# An antibody Fv against ferrochelatase, edit by edit

A tyrosine on one helix of ferrochelatase from Bacillales sits at the centre of this site, where the heavy and light chains of the starting antibody meet. The structures described here, and every rise or fall in binding, come from computation and have not been checked by experiment.

Target sequence: MRGIVLLNPNYKIGDLHTNESFAIQKIVTDKYMEEKNISPVILNPYQIHLYYTIPHELLFNLQNRKTDQIDCLVLHSPETIERFIYIYPEKWLELCGYFKEIISVATQTPVRKYEAN

Starting design: VH: QVQLQQSGPRLVRPSQTLSLTCAISGDSVSNKYSVWSWIRQSPSRGLEWLGRTRYILLRQNDYAVSVKSRITVNPDTSRNQFTLQLNSVTPEDTALYYCARTNVKIFGSGLVFDYWGQGTLVTVSS VL: QSALTQPASVSGSPGQSITISCTGTSSNVEYFDYVSWYQQHPDKAPKVLLYEVSKRPSGVSSRFSGSKSGNTASLTISGLQAEDQADYHCSSRASLRTLVFGGGTKLTVL

Predicted structure:
């Protein structure tokens, strides 16, 4: 099972500072990847981290890769991607098309697959 | 082309639930690019967006703050329609109600209503 | 209502140009291009004229144009015609998840 982790360094969990929120997002998603034996996908050969933080950059890299669908996109929670969803809904739908599943770990809810119409 | 056909009662008593239906032809309620809204119009408040539903995995429904505690918008895939339920109505809910579509692939933002239903005048009165 | 303010009425003669204003805030007008315009004839549903401030959907006359300056968006109708007599509504994003309409403007063609 192969996946990509997308974190939001600018999102605040509750009243936490952004650096504390980012650390929690990373810990929670790393644990999920390990427990489910999900292998991280690396799209950029210069990538230092096993995660992404910029949805536009992730989409750009996926567009250039031209590969089969990746098994999952792993998020801490829906709130970490909310601004991208509402400001760039077409880009969000395109991004989702590169994945079989979207997983939100903090909700522990399996994210429903969407279908192309 | 896309057509939206509304149905529902014209008279609702105070404290009851207002229920309206919007039947869709030429598109699917489950189309991932389409977002389905209810909008109402009255002389005192003009056009007022009430809420929407969309067929995506995250953030399925959004509601206006003024009605958030009383409103539900539901898709019905089997009948290719969506519904408005507004609970505990008062005479202030008397208005001309519209259903409307947004297409995010065409307009990019989900904020542009390109197809509207014919309108249903709902009176809330004893 | 909301943060979008329109004049209650505007009038003009056939052949003239008229402008309808929609005044909001930095977040719903000035800094972002979320303003749309709708025309509504009596007993009809609204019809979109413009979106993203100035873009026209297919089938909308080039006599309708849009612009903004500061917190004010404007709809301009050139070569005013009798059939332009209608109500005009602006809309924009109210918050990340919500949107709002202006109060509407009644255009009378004299």
């Amino acid at each position: 099972m192969r996946g990509i982790v997308l974190l939001n360094p600018n999102y605040k969990i509750g009243d936490l500072h952004t650096n504390e929120s980012f650390a929690i997002q990373k810990i929670v998603t790393d644990k999920y990847m390990e427990e489910k034996n999900i292998s991280p996908v690396i799209l950029n050969p210069y990538q230092i981290h096993l995660y992404y933080t910029i949805p536009h950059e992730l989409l750009f890299n996926l567009q250039n890769r031209k590969t089969d669908q990746i098994d999952c996109l792993v998020l801490h929670s829906p709130e970490t991607i909310e601004r991208f969803i509402y400001i760039y809904p077409e880009k969000w739908l395109e991004l989702c098309g590169y994945f079989k599943e979207i997983i939100s770990v903090a909700t522990q809810t399996p994210v429903r697959k969407y279908e192309a119409n | 082309q896309v057509q939206l056909q509304q149905s529902g009662p014209r008279l609702v008593r105070p404290s009851q639930t207002l229920s309206l239906t919007c039947a869709i032809s030429g598109d699917s309620v489950s189309n991932k690019y389409s977002v389905w809204s209810w909008i109402r119009q009255s002389p005192s408040r003009g056009l007022e967006w009430l809420g929407r539903t969309r067929y995506i995995l995250l953030r399925q429904n959004d509601y206006a703050v003024s009605v958030k505690s009383r409103i539900t918008v539901n898709p019905d895939t089997s009948r290719n329609q969506f519904t408005l339920q507004l609970n505990s109505v008062t005479p202030e809910d008397t208005a001309l109600y519209y259903c409307a579509r947004t297409n995010v692939k065409i307009f990019g933002s989900g904020l542009v209503f390109d197809y509207w239903g014919q309108g249903t005048l709902v009176t809330v009165s004893s | 209502q909301s943060a979008l303010t329109q004049p209650a009425s505007v009038s003009g003669s056939p052949g003239q140009s008229i402008t309808i204003s929609c005044t909001g805030t930095s977040s719903n007008v000035e800094y972002f291009d979320y303003v749309s315009w709708y025309q509504q004839h009596p007993d009809k549903a609204p019809k979109v004229l413009l979106y993203e401030v100035s873009k026209r959907p297919s089938g909308v006359s080039s006599r309708f144009s849009g612009s903004k300056s500061g917190n004010t968006a404007s709809l301009t109708i050139s070569g005013l015609q009798a059939e332009d007599q209608a109500d005009y509504h602006c809309s924009s994003r109210a918050s990340l998840r919500t949107l709002v309409f202006g109060g509407g403007t009644k255009l009378t063609v004299l």

Numbering runs sequentially along each chain, with no antibody scheme applied. Antibody residues are marked heavy or light, and all others belong to the target.

The tyrosine is Tyr86. Heavy Arg54 and heavy Asp62 hydrogen-bond to it, light Arg93 bonds to its backbone, and light Leu96 and light Arg97 lie against it. Nearby, heavy CDR-H2 reaches a nonpolar patch around Pro78, Ile85, Trp92 and Ile102. Each candidate is built on the current lead and compared with it, beginning with this design.

## Heavy S109T and light Y34M

With heavy S109T and light Y34M, computed binding goes down. In CDR-H3, heavy Thr109 grazes Pro89 much as the serine does. In CDR-L1, light Tyr34 has a marginal contact with Ile87, which methionine fails to keep. Either that loss or the branched threonine could be the cost, and neither edit is kept.

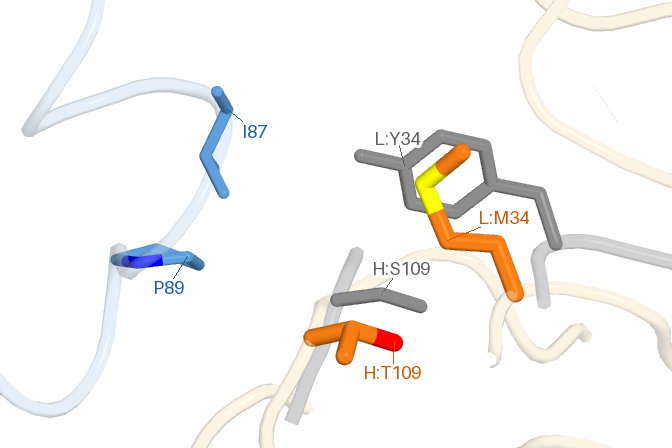
Heavy S109T and light Y34M near target Ile87 and Pro89, with old side chains in gray, new ones in orange and target residues in blue. These views use one predicted model apiece and draw its polar contacts as dashes; the discussion ignores those that don't recur across predictions.

## Heavy Y33K and heavy K105E

Pairing heavy Y33K with heavy K105E makes the modelled interaction much weaker. In the current lead, heavy Tyr33 of CDR-H1 rests on Leu93, and heavy Lys105 of CDR-H3 just reaches Glu90. The candidate cannot be placed reliably, so its contacts are unknown. Plausibly, lysine is a poor substitute for a ring against leucine, and the new glutamate repels Glu90. Both edits are dropped.

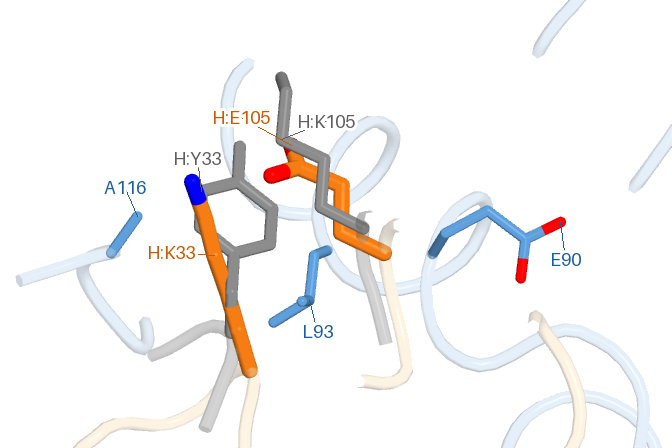
Heavy Y33K and heavy K105E with target Glu90, Leu93 and Ala116.

## Light L96Y

On its own, light L96Y is computed to be strongly unfavorable. Light Leu96, in CDR-L3, fits among Glu82, Arg83, Tyr86 and Ile87 on one face of the helix. With tyrosine there, no dependable complex emerges, which suggests that the long, rigid ring does not fit this spot. The leucine stays.

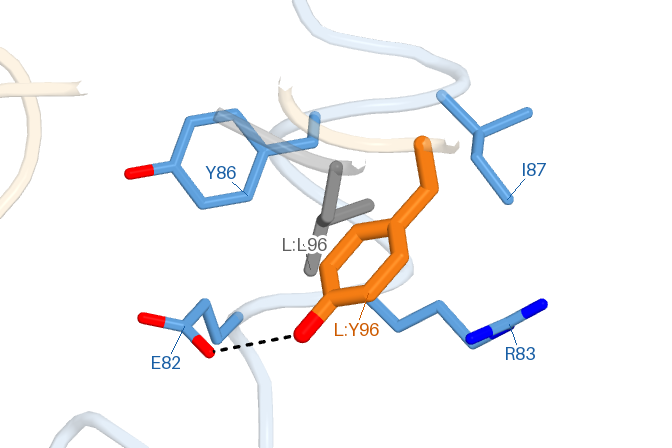
Light L96Y beside target Glu82, Arg83, Tyr86 and Ile87.

## Heavy V104I and light Y34F

Heavy V104I with light Y34F leaves computed binding essentially unchanged. Heavy Val104 of CDR-H3 sits against Pro89, and isoleucine keeps that contact while extending to Glu90. Light Phe34 brushes Ile87 as the tyrosine does, and heavy Leu57 picks up Tyr114. The added contacts bring no net benefit, so the starting design remains the current lead.

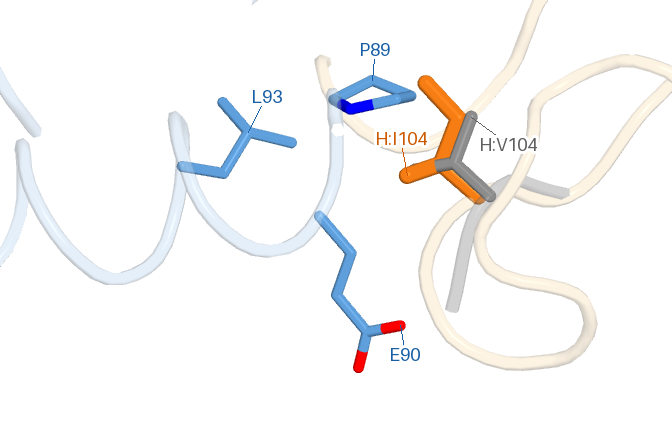
Heavy V104I with target Pro89, Glu90 and Leu93.

## Heavy L57F and light R93L

Computed binding goes down sharply when heavy L57F is combined with light R93L. Heavy Leu57 lies against Ile102 and Lys113, while light Arg93, in CDR-L3, hydrogen-bonds to the Tyr86 backbone. The candidate has no trustworthy placement. A leucine side chain cannot make that bond, which offers one explanation, although this pair alone cannot separate the edits. It is set aside.

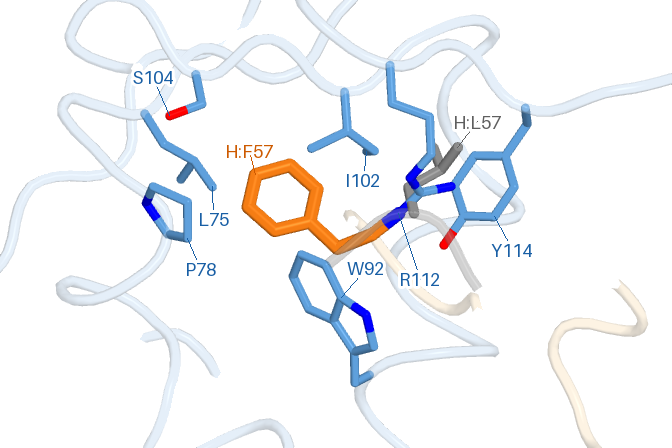
Heavy L57F among target Leu75, Pro78, Trp92, Ile102, Ser104, Arg112 and Tyr114.

## Heavy V104L and light Y34F

The modelled interaction gets much weaker with heavy V104L and light Y34F. Heavy Leu104 still meets Pro89, and light Phe34 loses the faint contact with Ile87, changes too small to explain such a drop. Since light Y34F is also in the neutral isoleucine candidate, the difference points to heavy Leu104. Perhaps this position needs the beta branch that valine and isoleucine share. The current lead is unchanged.

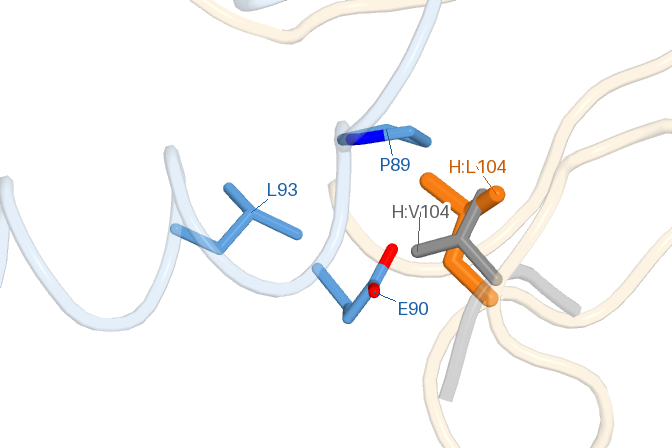
Heavy V104L with target Pro89, Glu90 and Leu93.

## Heavy K32D and light L96V

Together, heavy K32D and light L96V are computed to be highly unfavorable. In the current lead, heavy Lys32 of CDR-H1 lies along Leu93, and light Leu96 covers the helix around Tyr86. The candidate's position on the target is uncertain. Both replacements are shorter and may fail to reach their partners, and aspartate also reverses a charge. Neither goes forward.

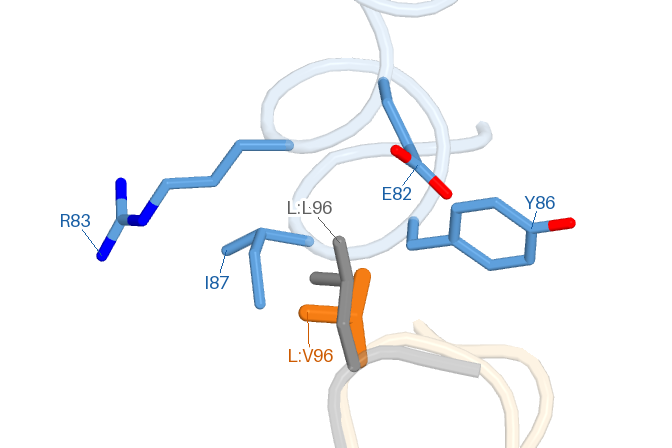
Light L96V, laid onto the earlier design's pose, with target Glu82, Arg83, Tyr86 and Ile87.

## Heavy R59E and light R97M

Heavy R59E plus light R97M sends computed binding far down. Heavy Arg59 of CDR-H2 forms salt bridges with Glu79 and Glu82, light Arg97 of CDR-L3 pairs with Glu82, and both touch Tyr86. The candidate yields no reliable complex. Electrostatics is a likely cause, since the edits strip positive charge from beside an acidic patch and add a negative one. Both arginines are retained.

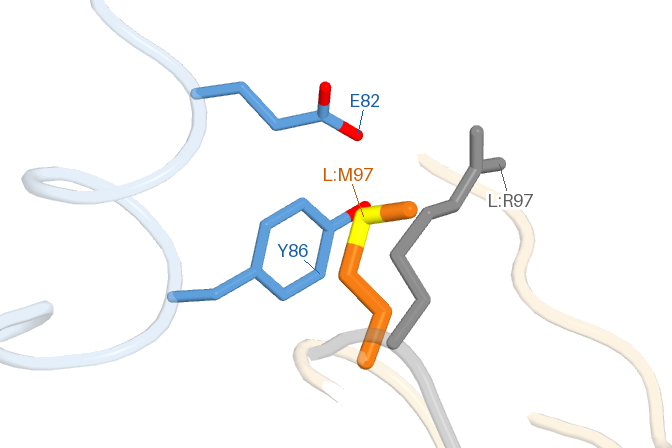
Light R97M, laid onto the earlier design's pose, with target Glu82 and Tyr86.

## Heavy S109I

The single edit heavy S109I greatly weakens the modelled interaction. Heavy Ser109 only skims Pro89, yet with isoleucine the antibody cannot be positioned convincingly. So slight a contact does not explain the loss, though a bulkier side chain might disturb the shape of CDR-H3. The edit is discarded.

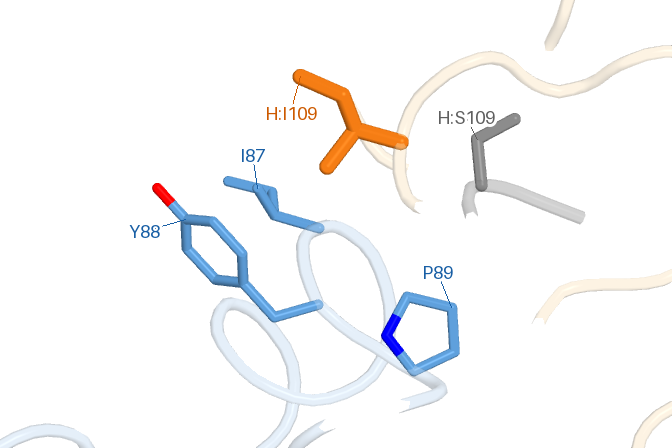
Heavy S109I near target Ile87, Tyr88 and Pro89.

## Heavy L57F and heavy L58Y

With heavy L57F and heavy L58Y, computed binding goes up. Where heavy Leu57 meets Ile102 and Lys113, the phenylalanine settles among Leu75, Pro78, Ile81, Ile85, Trp92, Ile102 and Tyr114, a hydrophobic pocket well suited to an aromatic ring. Heavy position 58 gives up Ile85 and Trp92, keeps Pro78 and adds Arg112. The backbone of heavy Ile56 also gains a hydrogen bond to Trp92.

The loop appears to rearrange as a unit, so the credit belongs to the pair. The result also suggests that the earlier loss with heavy L57F comes from light R93L, unless the phenylalanine needs its tyrosine neighbor. This candidate becomes the current lead.

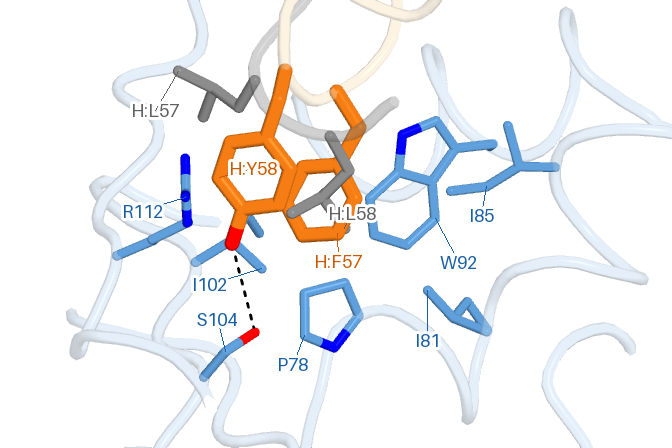
Heavy L57F and heavy L58Y with target Pro78, Ile81, Ile85, Trp92, Ile102, Ser104 and Arg112.

## Heavy S109F

On this background, heavy S109F is computed to be very unfavorable. The serine makes only glancing contact with Tyr86 and Pro89, and the phenylalanine candidate finds no well-defined placement. Every larger residue tried here accompanies a loss, consistent with a shortage of room. The serine stays.

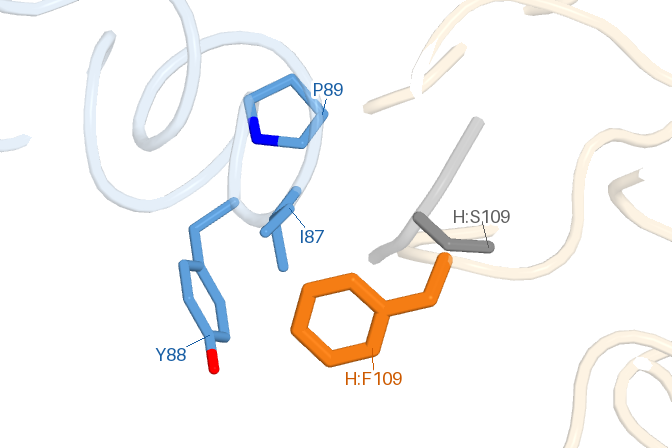
Heavy S109F near target Ile87, Tyr88 and Pro89.

## Heavy R59Q

The modelled interaction gets stronger with heavy R59Q. In the current lead, heavy Arg59 has lost its original salt bridges and holds no persistent contact with the target. Glutamine makes a faint one with Arg112, hardly enough to explain the gain. Removing an unpaired positive charge near that target arginine may be what matters. The edit is carried forward.

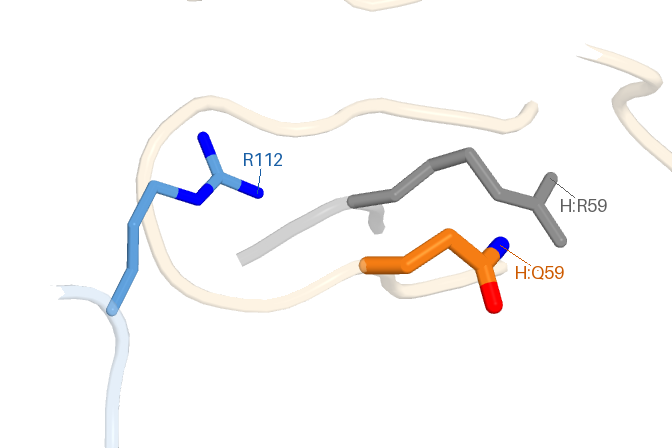
Heavy R59Q beside target Arg112.

## Heavy R54H

Heavy R54H is computed to be favorable. By now heavy Arg54, in CDR-H2, leans on Tyr86 without its initial hydrogen bond, whereas histidine provides both the packing and the bond. Further along the loop, the heavy Ile56 backbone bonds to Tyr114, heavy Tyr58 bonds to the Arg112 backbone, and heavy Phe57 regains a contact with Leu75 that had lapsed. The compact ring may let the whole loop seat more closely. This candidate takes over as the current lead.

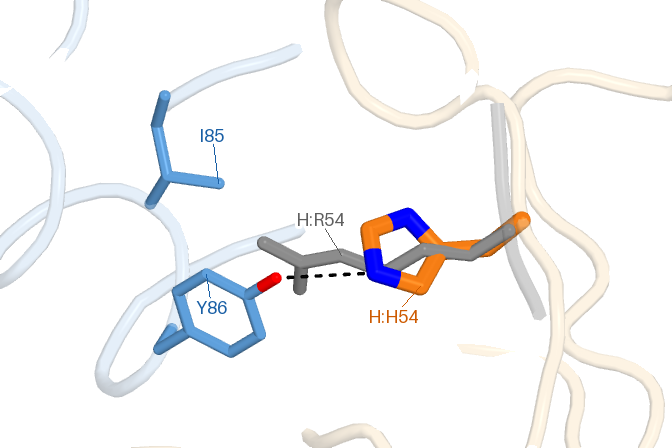
Heavy R54H with target Ile85 and Tyr86.

## Heavy R52E

After heavy R52E, computed binding goes down steeply. Heavy Arg52 of CDR-H2 has only a fringe contact with Tyr86, and the glutamate candidate gives no credible complex. That contact cannot account for the result, but reversing a charge near the Tyr86 hydrogen bonds may unsettle the surrounding loops. The edit is not kept.

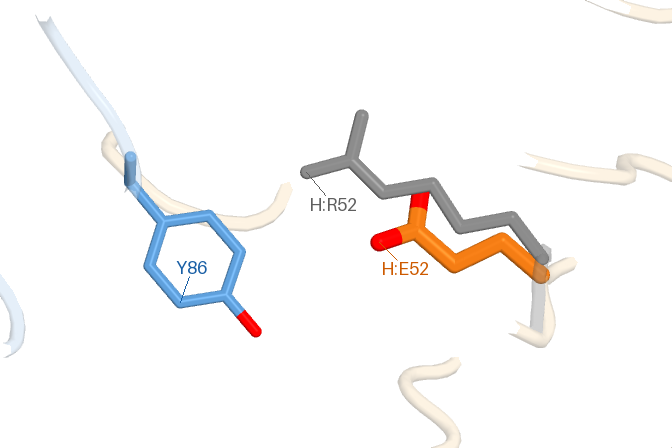
Heavy R52E, laid onto the earlier design's pose, with target Tyr86.

## The final design: heavy R54H, L57F, L58Y and R59Q

The best design overall carries heavy R54H, L57F, L58Y and R59Q, all in CDR-H2, with the light chain untouched. Its modelled interaction is much stronger than that of the starting design, and its interface is predicted with confidence.

Final design: VH: QVQLQQSGPRLVRPSQTLSLTCAISGDSVSNKYSVWSWIRQSPSRGLEWLGRTHYIFYQQNDYAVSVKSRITVNPDTSRNQFTLQLNSVTPEDTALYYCARTNVKIFGSGLVFDYWGQGTLVTVSS VL: QSALTQPASVSGSPGQSITISCTGTSSNVEYFDYVSWYQQHPDKAPKVLLYEVSKRPSGVSSRFSGSKSGNTASLTISGLQAEDQADYHCSSRASLRTLVFGGGTKLTVL

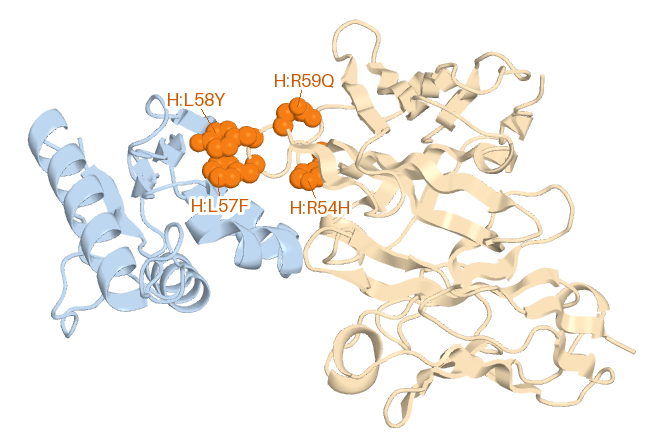
The whole final complex, with the target in pale blue, the binder in pale orange and the side chains that differ from the start as orange spheres.

## What this target wants from a binder

The predictions favor a binder that surrounds Tyr86 and fills the pocket beside Trp92. At the tyrosine, that means hydrogen-bonding side chains at heavy His54, heavy Asp62 and light Arg93, with packing from light Leu96 and light Arg97. At the pocket, it means the aromatic pair of heavy Phe57 and heavy Tyr58, supported by backbone bonds from heavy Ile56. With that pair in place, neutral glutamine is preferred to arginine at heavy 59. The long chain of heavy Lys32 and the ring of heavy Tyr33 cover Leu93, while valine or isoleucine at heavy 104 covers Pro89.

The predictions disfavor bulk at heavy 109, leucine at heavy 104 and tyrosine at light 96. Every candidate that turns a lysine or arginine into an acid also fares much worse, although only heavy R52E tests such a reversal alone. Heavy 52 and heavy 109 add a caution: a residue that makes little contact with the target may still tolerate little change.